# Side-chain swaps in a minibinder against a Sphingomonadales JAB domain-containing protein

The binder covers a helix and neighbouring loops on its target, a JAB domain-containing protein from Sphingomonadales. The helix presents a hydrophobic patch followed by basic side chains, while the loops carry acidic and nonpolar residues. The 66-residue binder meets this surface with two helices.

Target sequence: MILRLSSNDWQQLLDWAESAGDAECCGLLRGVKGRVASVTLTENVAPDPRRNFEVNPAALIAVHKDARAGGLPLLGYFHSHPNGLAEPSASDVALAAPDACFWLIIAERTITAWQPAVINGRVAGFTPITLTVEG

Starting binder sequence: SEMLRQVLHWLREFLRVMVSLFRRINRLEAAGLPEDRAEIAKLEQEVVDETEEFIADVKAIIRAFQ

Co-folded model of the target and the binder:
Amino acid sequence: MILRLSSNDWQQLLDWAESAGDAECCGLLRGVKGRVASVTLTENVAPDPRRNFEVNPAALIAVHKDARAGGLPLLGYFHSHPNGLAEPSASDVALAAPDACFWLIIAERTITAWQPAVINGRVAGFTPITLTVEG
Amino acid sequence: SEMLRQVLHWLREFLRVMVSLFRRINRLEAAGLPEDRAEIAKLEQEVVDETEEFIADVKAIIRAFQ
């Protein structure tokens, strides 16, 4: 499985992660057929944004409404790890829905891609996805 | 069938939104802070609004296959 990301979006994700400092930035990925066509920064509404992320539901509703009207569908999520580990945390596994959404994790000027690994209807971890930066 | 596939697609997206809304509502309620009351009420209204829109979407899909 390959996820494609433009060079401009790749740089934007890194810039947002740097601007967030000690907090996790987060947001939404939109696109089709394993190609990210849009990245949208969202408010991190987690109680402790230094350790967790939670996308504001208003942003998710907006993407859902846009997709119903013919716009780009949700492809997945991104968030940063200020601790420098570009891999899913235990908290990420606990939050993940058992779906096909892609997750981008940003740490130390690195971006990695993942999908929830579902066993017996539950998310048991994440499967690494090859990320290709284009453009 | 194509009708069933479309309904299931929008049901899954609807449930994703509902899980997000209820997760946040539950956290704010558990914290019990008075300043969160307006946000809780807004989120509860969004639950109602998104449910009505989902119902309308399903009705529109059914009509398109008549």

All structures and binding outcomes described here are computed rather than measured. Each candidate is made from, and compared with, the best design so far, called the incumbent.

## 1. R16E

Binder R16, in the first helix, lies against target L60 and L74 and forms a salt bridge with D99. The R16E variant's affinity is estimated to be lower than the incumbent's. No reliable bound structure emerges, but the charge reversal plausibly turns attraction to D99 into repulsion.

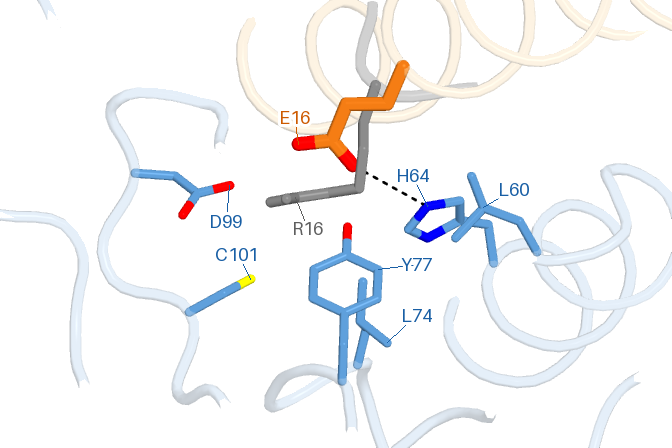
R16E is shown with the old side chain in gray, the new one in orange, and target residues, including L60, L74 and D99, in blue. Dashes in these pictures mark polar contacts in a single prediction; the description keeps to bonds found in a majority of the models.

## 2. R27F

Further along the first helix, R27 touches target P47 and pairs with E54. In the model, R27F appears to impair binding. The complex is too uncertain to assign contacts, although phenylalanine's inability to offer E54 a polar partner is a possible cause.

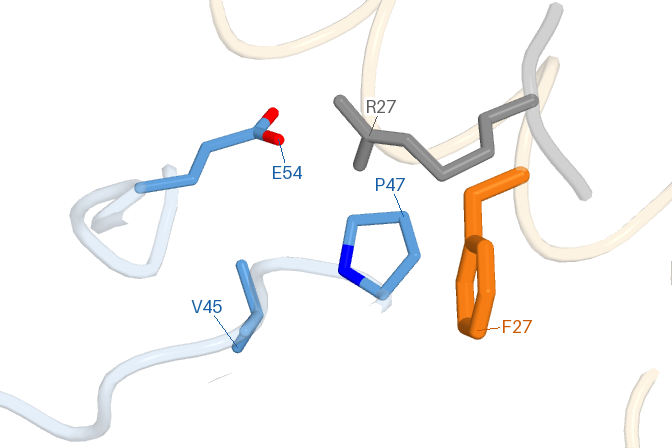
R27F is shown beside target V45, P47 and E54.

## 3. R27N

The same arginine, with its contacts to target P47 and E54, gives way to asparagine. The predicted change in binding is a large increase, and this candidate becomes the incumbent. N27 keeps the P47 contact and hydrogen-bonds to E54. Binder R23 now rests against target E54 and L95, and binder R24 gains a backbone hydrogen bond to E54. A short polar side chain may let its neighbours settle closer to the loops.

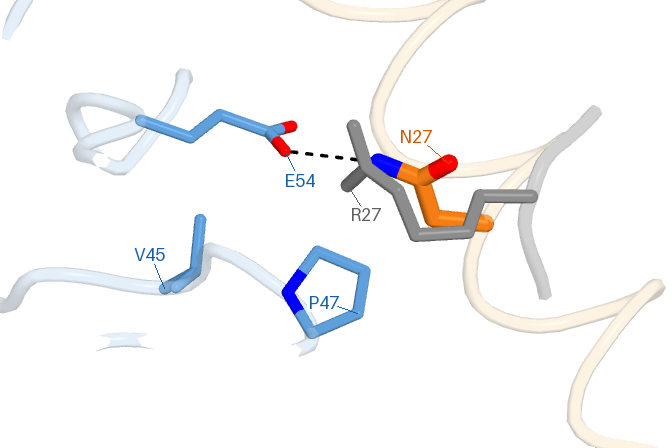
R27N is shown beside target V45, P47 and E54.

## 4. E53I

Binder E53, in the second helix, forms salt bridges with target K65 and R68. E53I behaves computationally much like the incumbent and is not retained. Isoleucine only grazes R68, suggesting that these two bridges contribute little net stability.

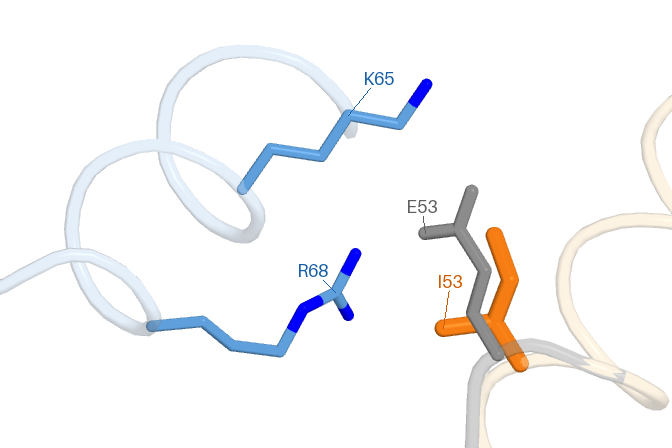
E53I is shown with target K65 and R68.

## 5. V19R

V19, in the binder's first helix, makes no lasting contact with the target. Introducing V19R increases predicted affinity, and the swap is carried forward alongside R27N. Arginine reaches target A97, so its length probably extends the interface along that loop.

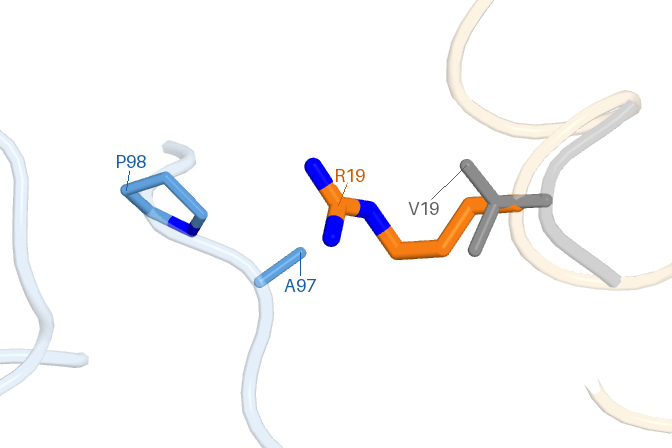
V19R is shown near target A97 and P98.

## 6. L21Y

Binder L21, in the first helix, covers P57 and I61 of the target's hydrophobic patch. The computed reading of L21Y is a large loss in affinity. Tyrosine retains P57 but loses I61, while binder R16 gains packing against target D99. Branched leucine probably fits this patch better than a flat, hydroxyl-bearing ring.

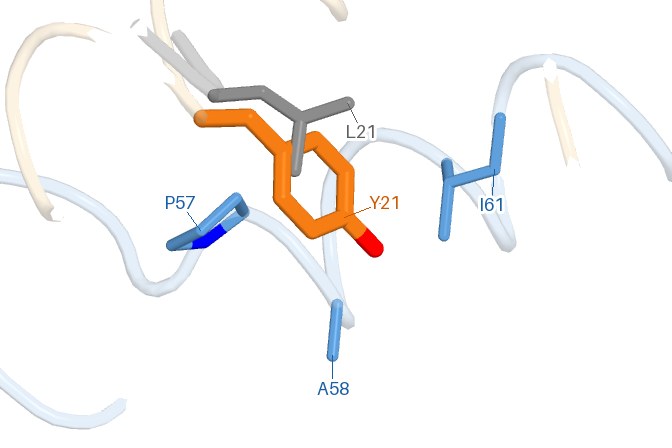
L21Y is shown with target P57, A58 and I61.

## 7. R16V

Valine replaces the arginine that spans target L60, L74 and D99. This candidate's estimated affinity falls below the incumbent's. V16 merely brushes target L60, Y77, A97 and D99, and probably lacks both the reach and the charge this site favors. Binder E13 gains a hydrogen bond to target H64, but binder R23 loses the one it makes to the backbone of target L95 in the incumbent.

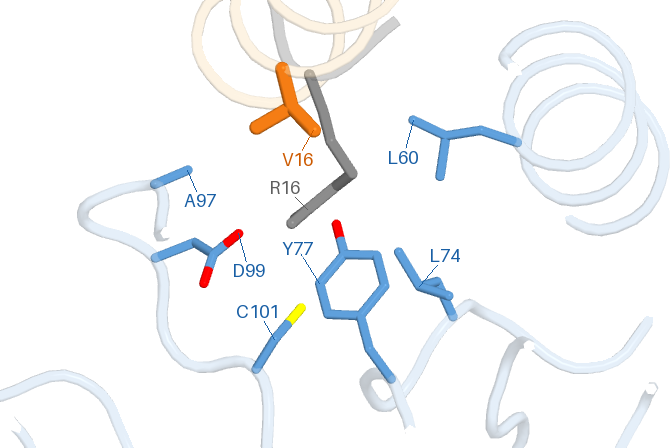
R16V is shown among target L60, L74, Y77, A97 and D99.

## 8. N27K

Binder N27 touches target P47 and hydrogen-bonds to E54. N27K appears to impair modelled binding severely. Lysine forms a salt bridge with E54, and binder E50 gains one with target R68. However, the P47 contact disappears, as do binder R23's packing against E54, its bond to L95, and binder R24's backbone bond to E54. The network around asparagine seems worth more than a charge pair.

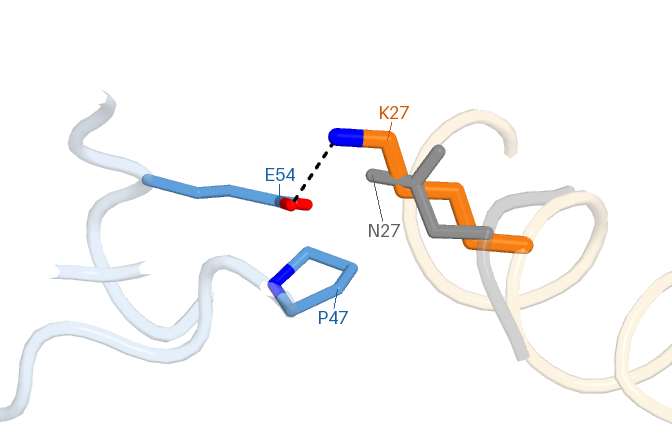
N27K is shown beside target P47 and E54.

## 9. S20M

S20, in the binder's first helix, only skims target E54, V55, P57 and L60. For S20M, the predicted change in binding is a large decrease. Methionine lies against target V55, P57, L60 and Y77, and binder E50 pairs with target R68. These added contacts do not explain the loss.

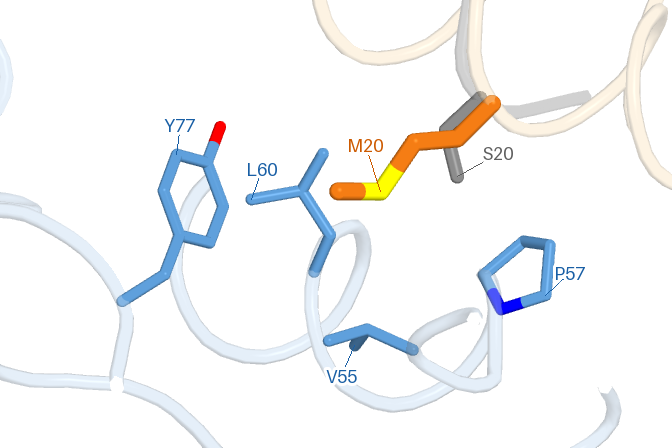
S20M is shown among target V55, P57, L60 and Y77.

## 10. R16F

Phenylalanine replaces binder R16, the partner of target L60, L74 and D99. In the predictions, R16F behaves as a badly compromised binder. The ring meets target L74, Y77, A97, D99 and C101, but the L60 contact, the salt bridge and binder R23's bond to L95 are gone. Broader packing apparently cannot replace a positive charge beside D99.

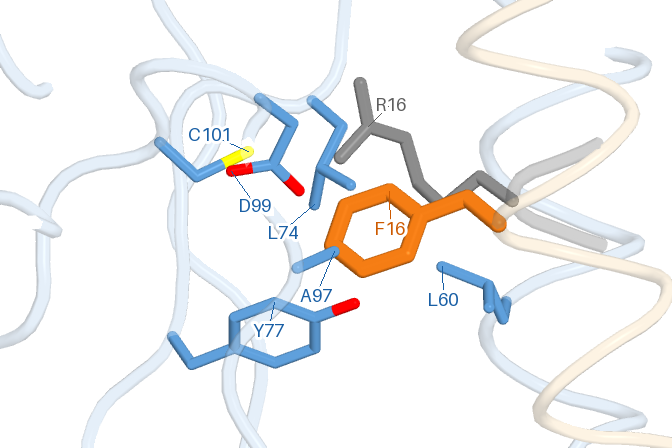
R16F is shown among target L74, Y77, A97, D99 and C101.

## 11. R24S

Binder R24, in the first helix, rests on target V45 and P57, hydrogen-bonds to the V45 backbone, and makes a backbone hydrogen bond to E54. Introducing R24S decreases predicted affinity. Serine keeps only P57, which likely loosens the hold on the loops. Elsewhere, binder R23 and E53 lose their links to target L95 and K65, respectively, while binder E50 gains a bridge to R68.

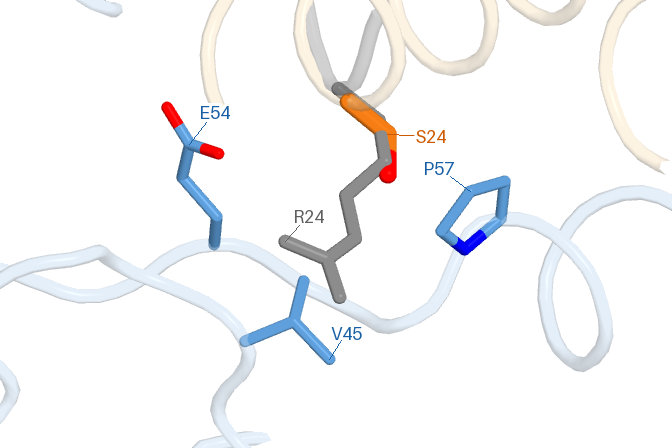
R24S is shown with target V45, E54 and P57.

## 12. R19I

Binder R19 lies against target A97. The calculations point to a loss in affinity for R19I. Isoleucine, like the original valine, finds no stable contact, and binder R23's bond to target L95 is lost. Both branched side chains seem too short to reach the loop.

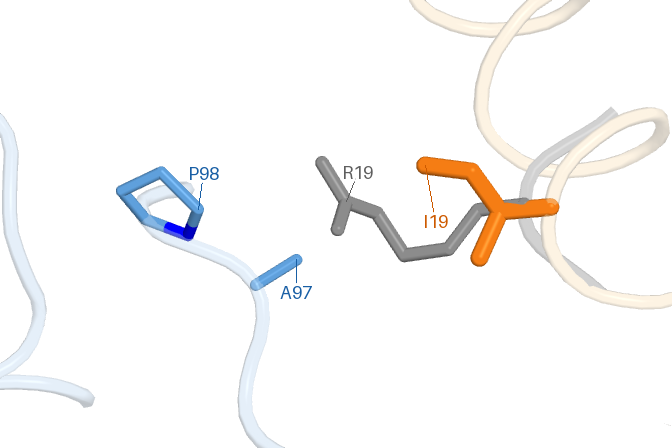
R19I is shown near target A97 and P98.

## 13. R24Y

Tyrosine replaces binder R24, which engages target V45, E54 and P57. The variant's affinity is estimated to be lower than the incumbent's. Y24 still covers V45 and P57 but makes neither hydrogen bond, and contacts elsewhere shift as with R24S. Packing alone appears insufficient here.

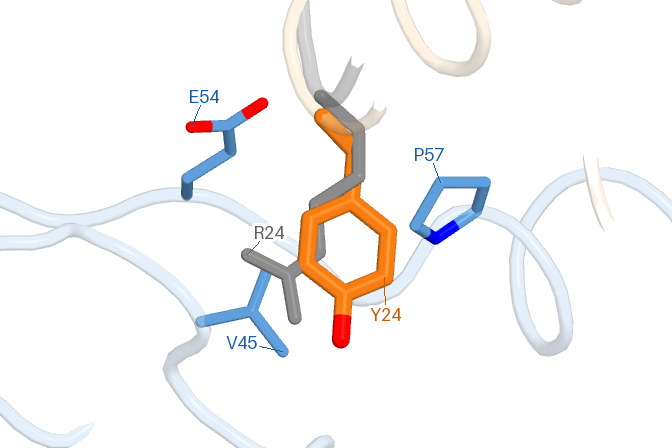
R24Y is shown with target V45, E54 and P57.

## 14. R24K

Lysine, also positively charged, replaces the same arginine beside target V45, E54 and P57. R24K appears to weaken predicted binding greatly. No dependable placement is obtained, so contacts cannot explain the result, but it suggests that arginine's guanidinium group supplies more than charge.

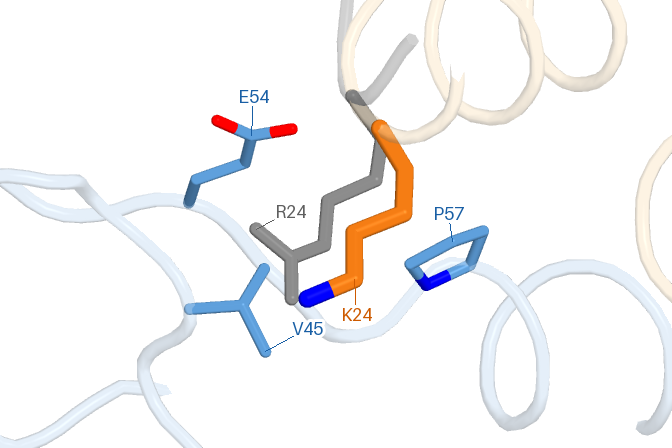
R24K is shown with target V45, E54 and P57.

## 15. S20Y

Binder S20, in glancing contact with target E54, V55, P57 and L60, becomes tyrosine. The computed change in binding is a large decrease. The ring meets target P57, L60 and Y77, while binder E50 gains a bridge to R68 and binder E53 loses its bridge to K65. As with methionine, the contacts offer no clear cause.

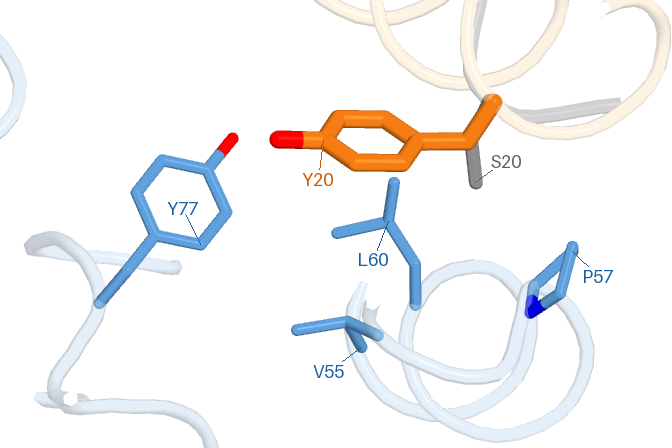
S20Y is shown among target V55, P57, L60 and Y77.

## 16. R24M

Methionine takes the place of binder R24 against target V45, E54 and P57. R24M is modelled as a much poorer binder than the incumbent. Its bound geometry is uncertain. Losing arginine's hydrogen-bond donors may contribute, though this does not explain why it fares worse than serine.

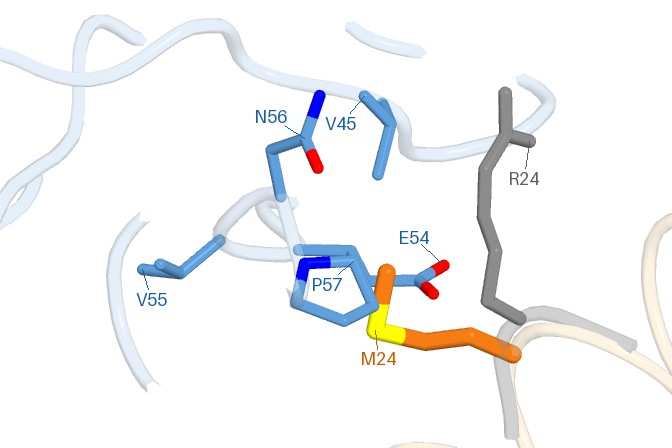
R24M is laid onto the earlier design's pose, near target V45, E54 and P57.

## 17. E50D

Binder E50, in the second helix, touches target I61 and forms a salt bridge with K65. Introducing E50D lowers expected affinity. Aspartate scarcely reaches either residue, and binder R23's bond to target L95 is lost. The side chain is probably one methylene too short.

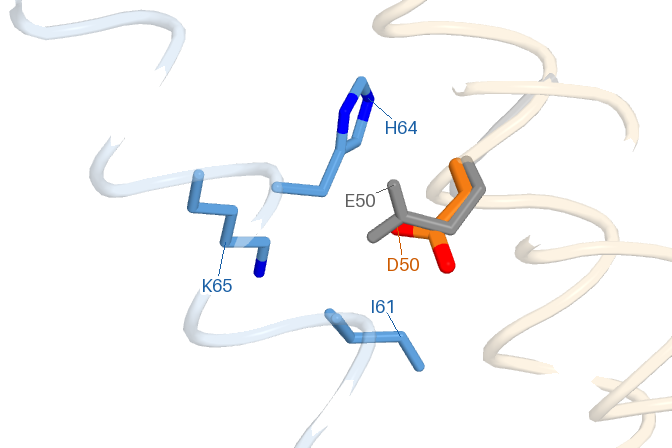
E50D is shown with target I61, H64 and K65.

## 18. W10R

W10, in the binder's first helix, lies against target H64 and R68. The computed reading of W10R is a gain in affinity, and this candidate becomes the incumbent. R10 touches R68 despite their like charges. Binder E13 gains a salt bridge with R68, while binder V17 loses contact with H64. The benefit may be indirect, arising through the new bridge.

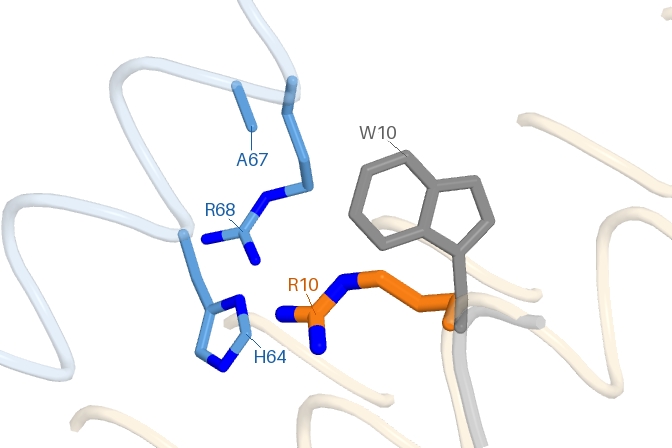
W10R is shown beside target H64, A67 and R68.

## 19. S20W

In the new incumbent, binder S20 rests on target P57. The S20W variant's affinity is estimated to be close to the incumbent's, and serine stays. Tryptophan contacts target F53, E54, V55, P57, L60, Y77 and L95 and hydrogen-bonds to Y77. Binder R16 gains packing against D99, while binder R23 loses its bond to L95. The new contacts may offset the cost of accommodating a large residue, although methionine and tyrosine are tested in a different incumbent.

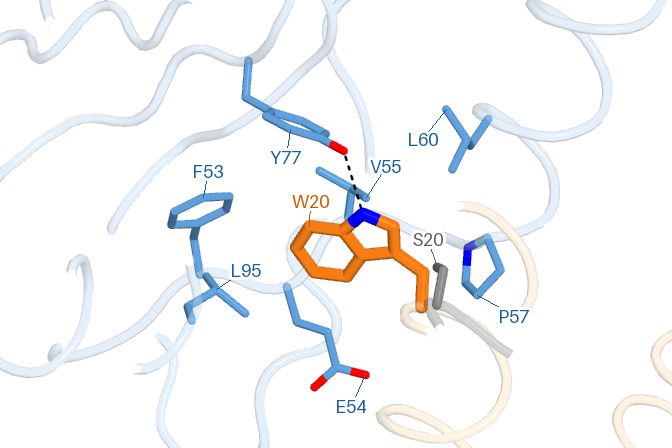
S20W is shown among target F53, P57, L60, Y77 and L95.

## The resulting design and the target's preferences

The best design carries W10R/V19R/R27N. It is predicted to bind far better than the starting design, and its interface is modelled with confidence.

Final binder sequence: SEMLRQVLHRLREFLRVMRSLFRRINNLEAAGLPEDRAEIAKLEQEVVDETEEFIADVKAIIRAFQ

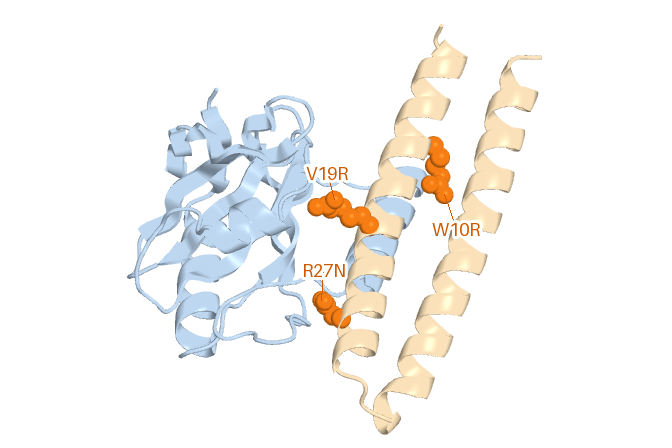
The whole final complex is shown with the target in pale blue, the binder in pale orange, and the side chains that differ from the start as orange spheres.

The predictions favor a compact hydrophobic centre, with binder V17 and L21 over the patch formed by target P57 and I61, surrounded by polar side chains of suitable length. Toward the target's loops, they favor arginine at binder position 16 for D99, at 19 for A97 and the L95 and A96 backbone, and at 24 for V45 and E54. Position 27 does best with a short asparagine, which bonds to E54 and appears to let binder R23 engage. At the target helix's basic end, they favor glutamate over aspartate at binder position 50, and arginine over tryptophan at 10, accompanied by pairing of binder E13 with R68. Binder position 53 tolerates isoleucine.

The predictions disfavor replacing the arginines at 16, 19 or 24, even with lysine at 24, and placing tyrosine at 21 or phenylalanine or lysine at 27. Serine suffices at 20, where methionine and tyrosine are costly and tryptophan brings no net gain. On this surface, additional contacts alone do not imply stronger predicted binding.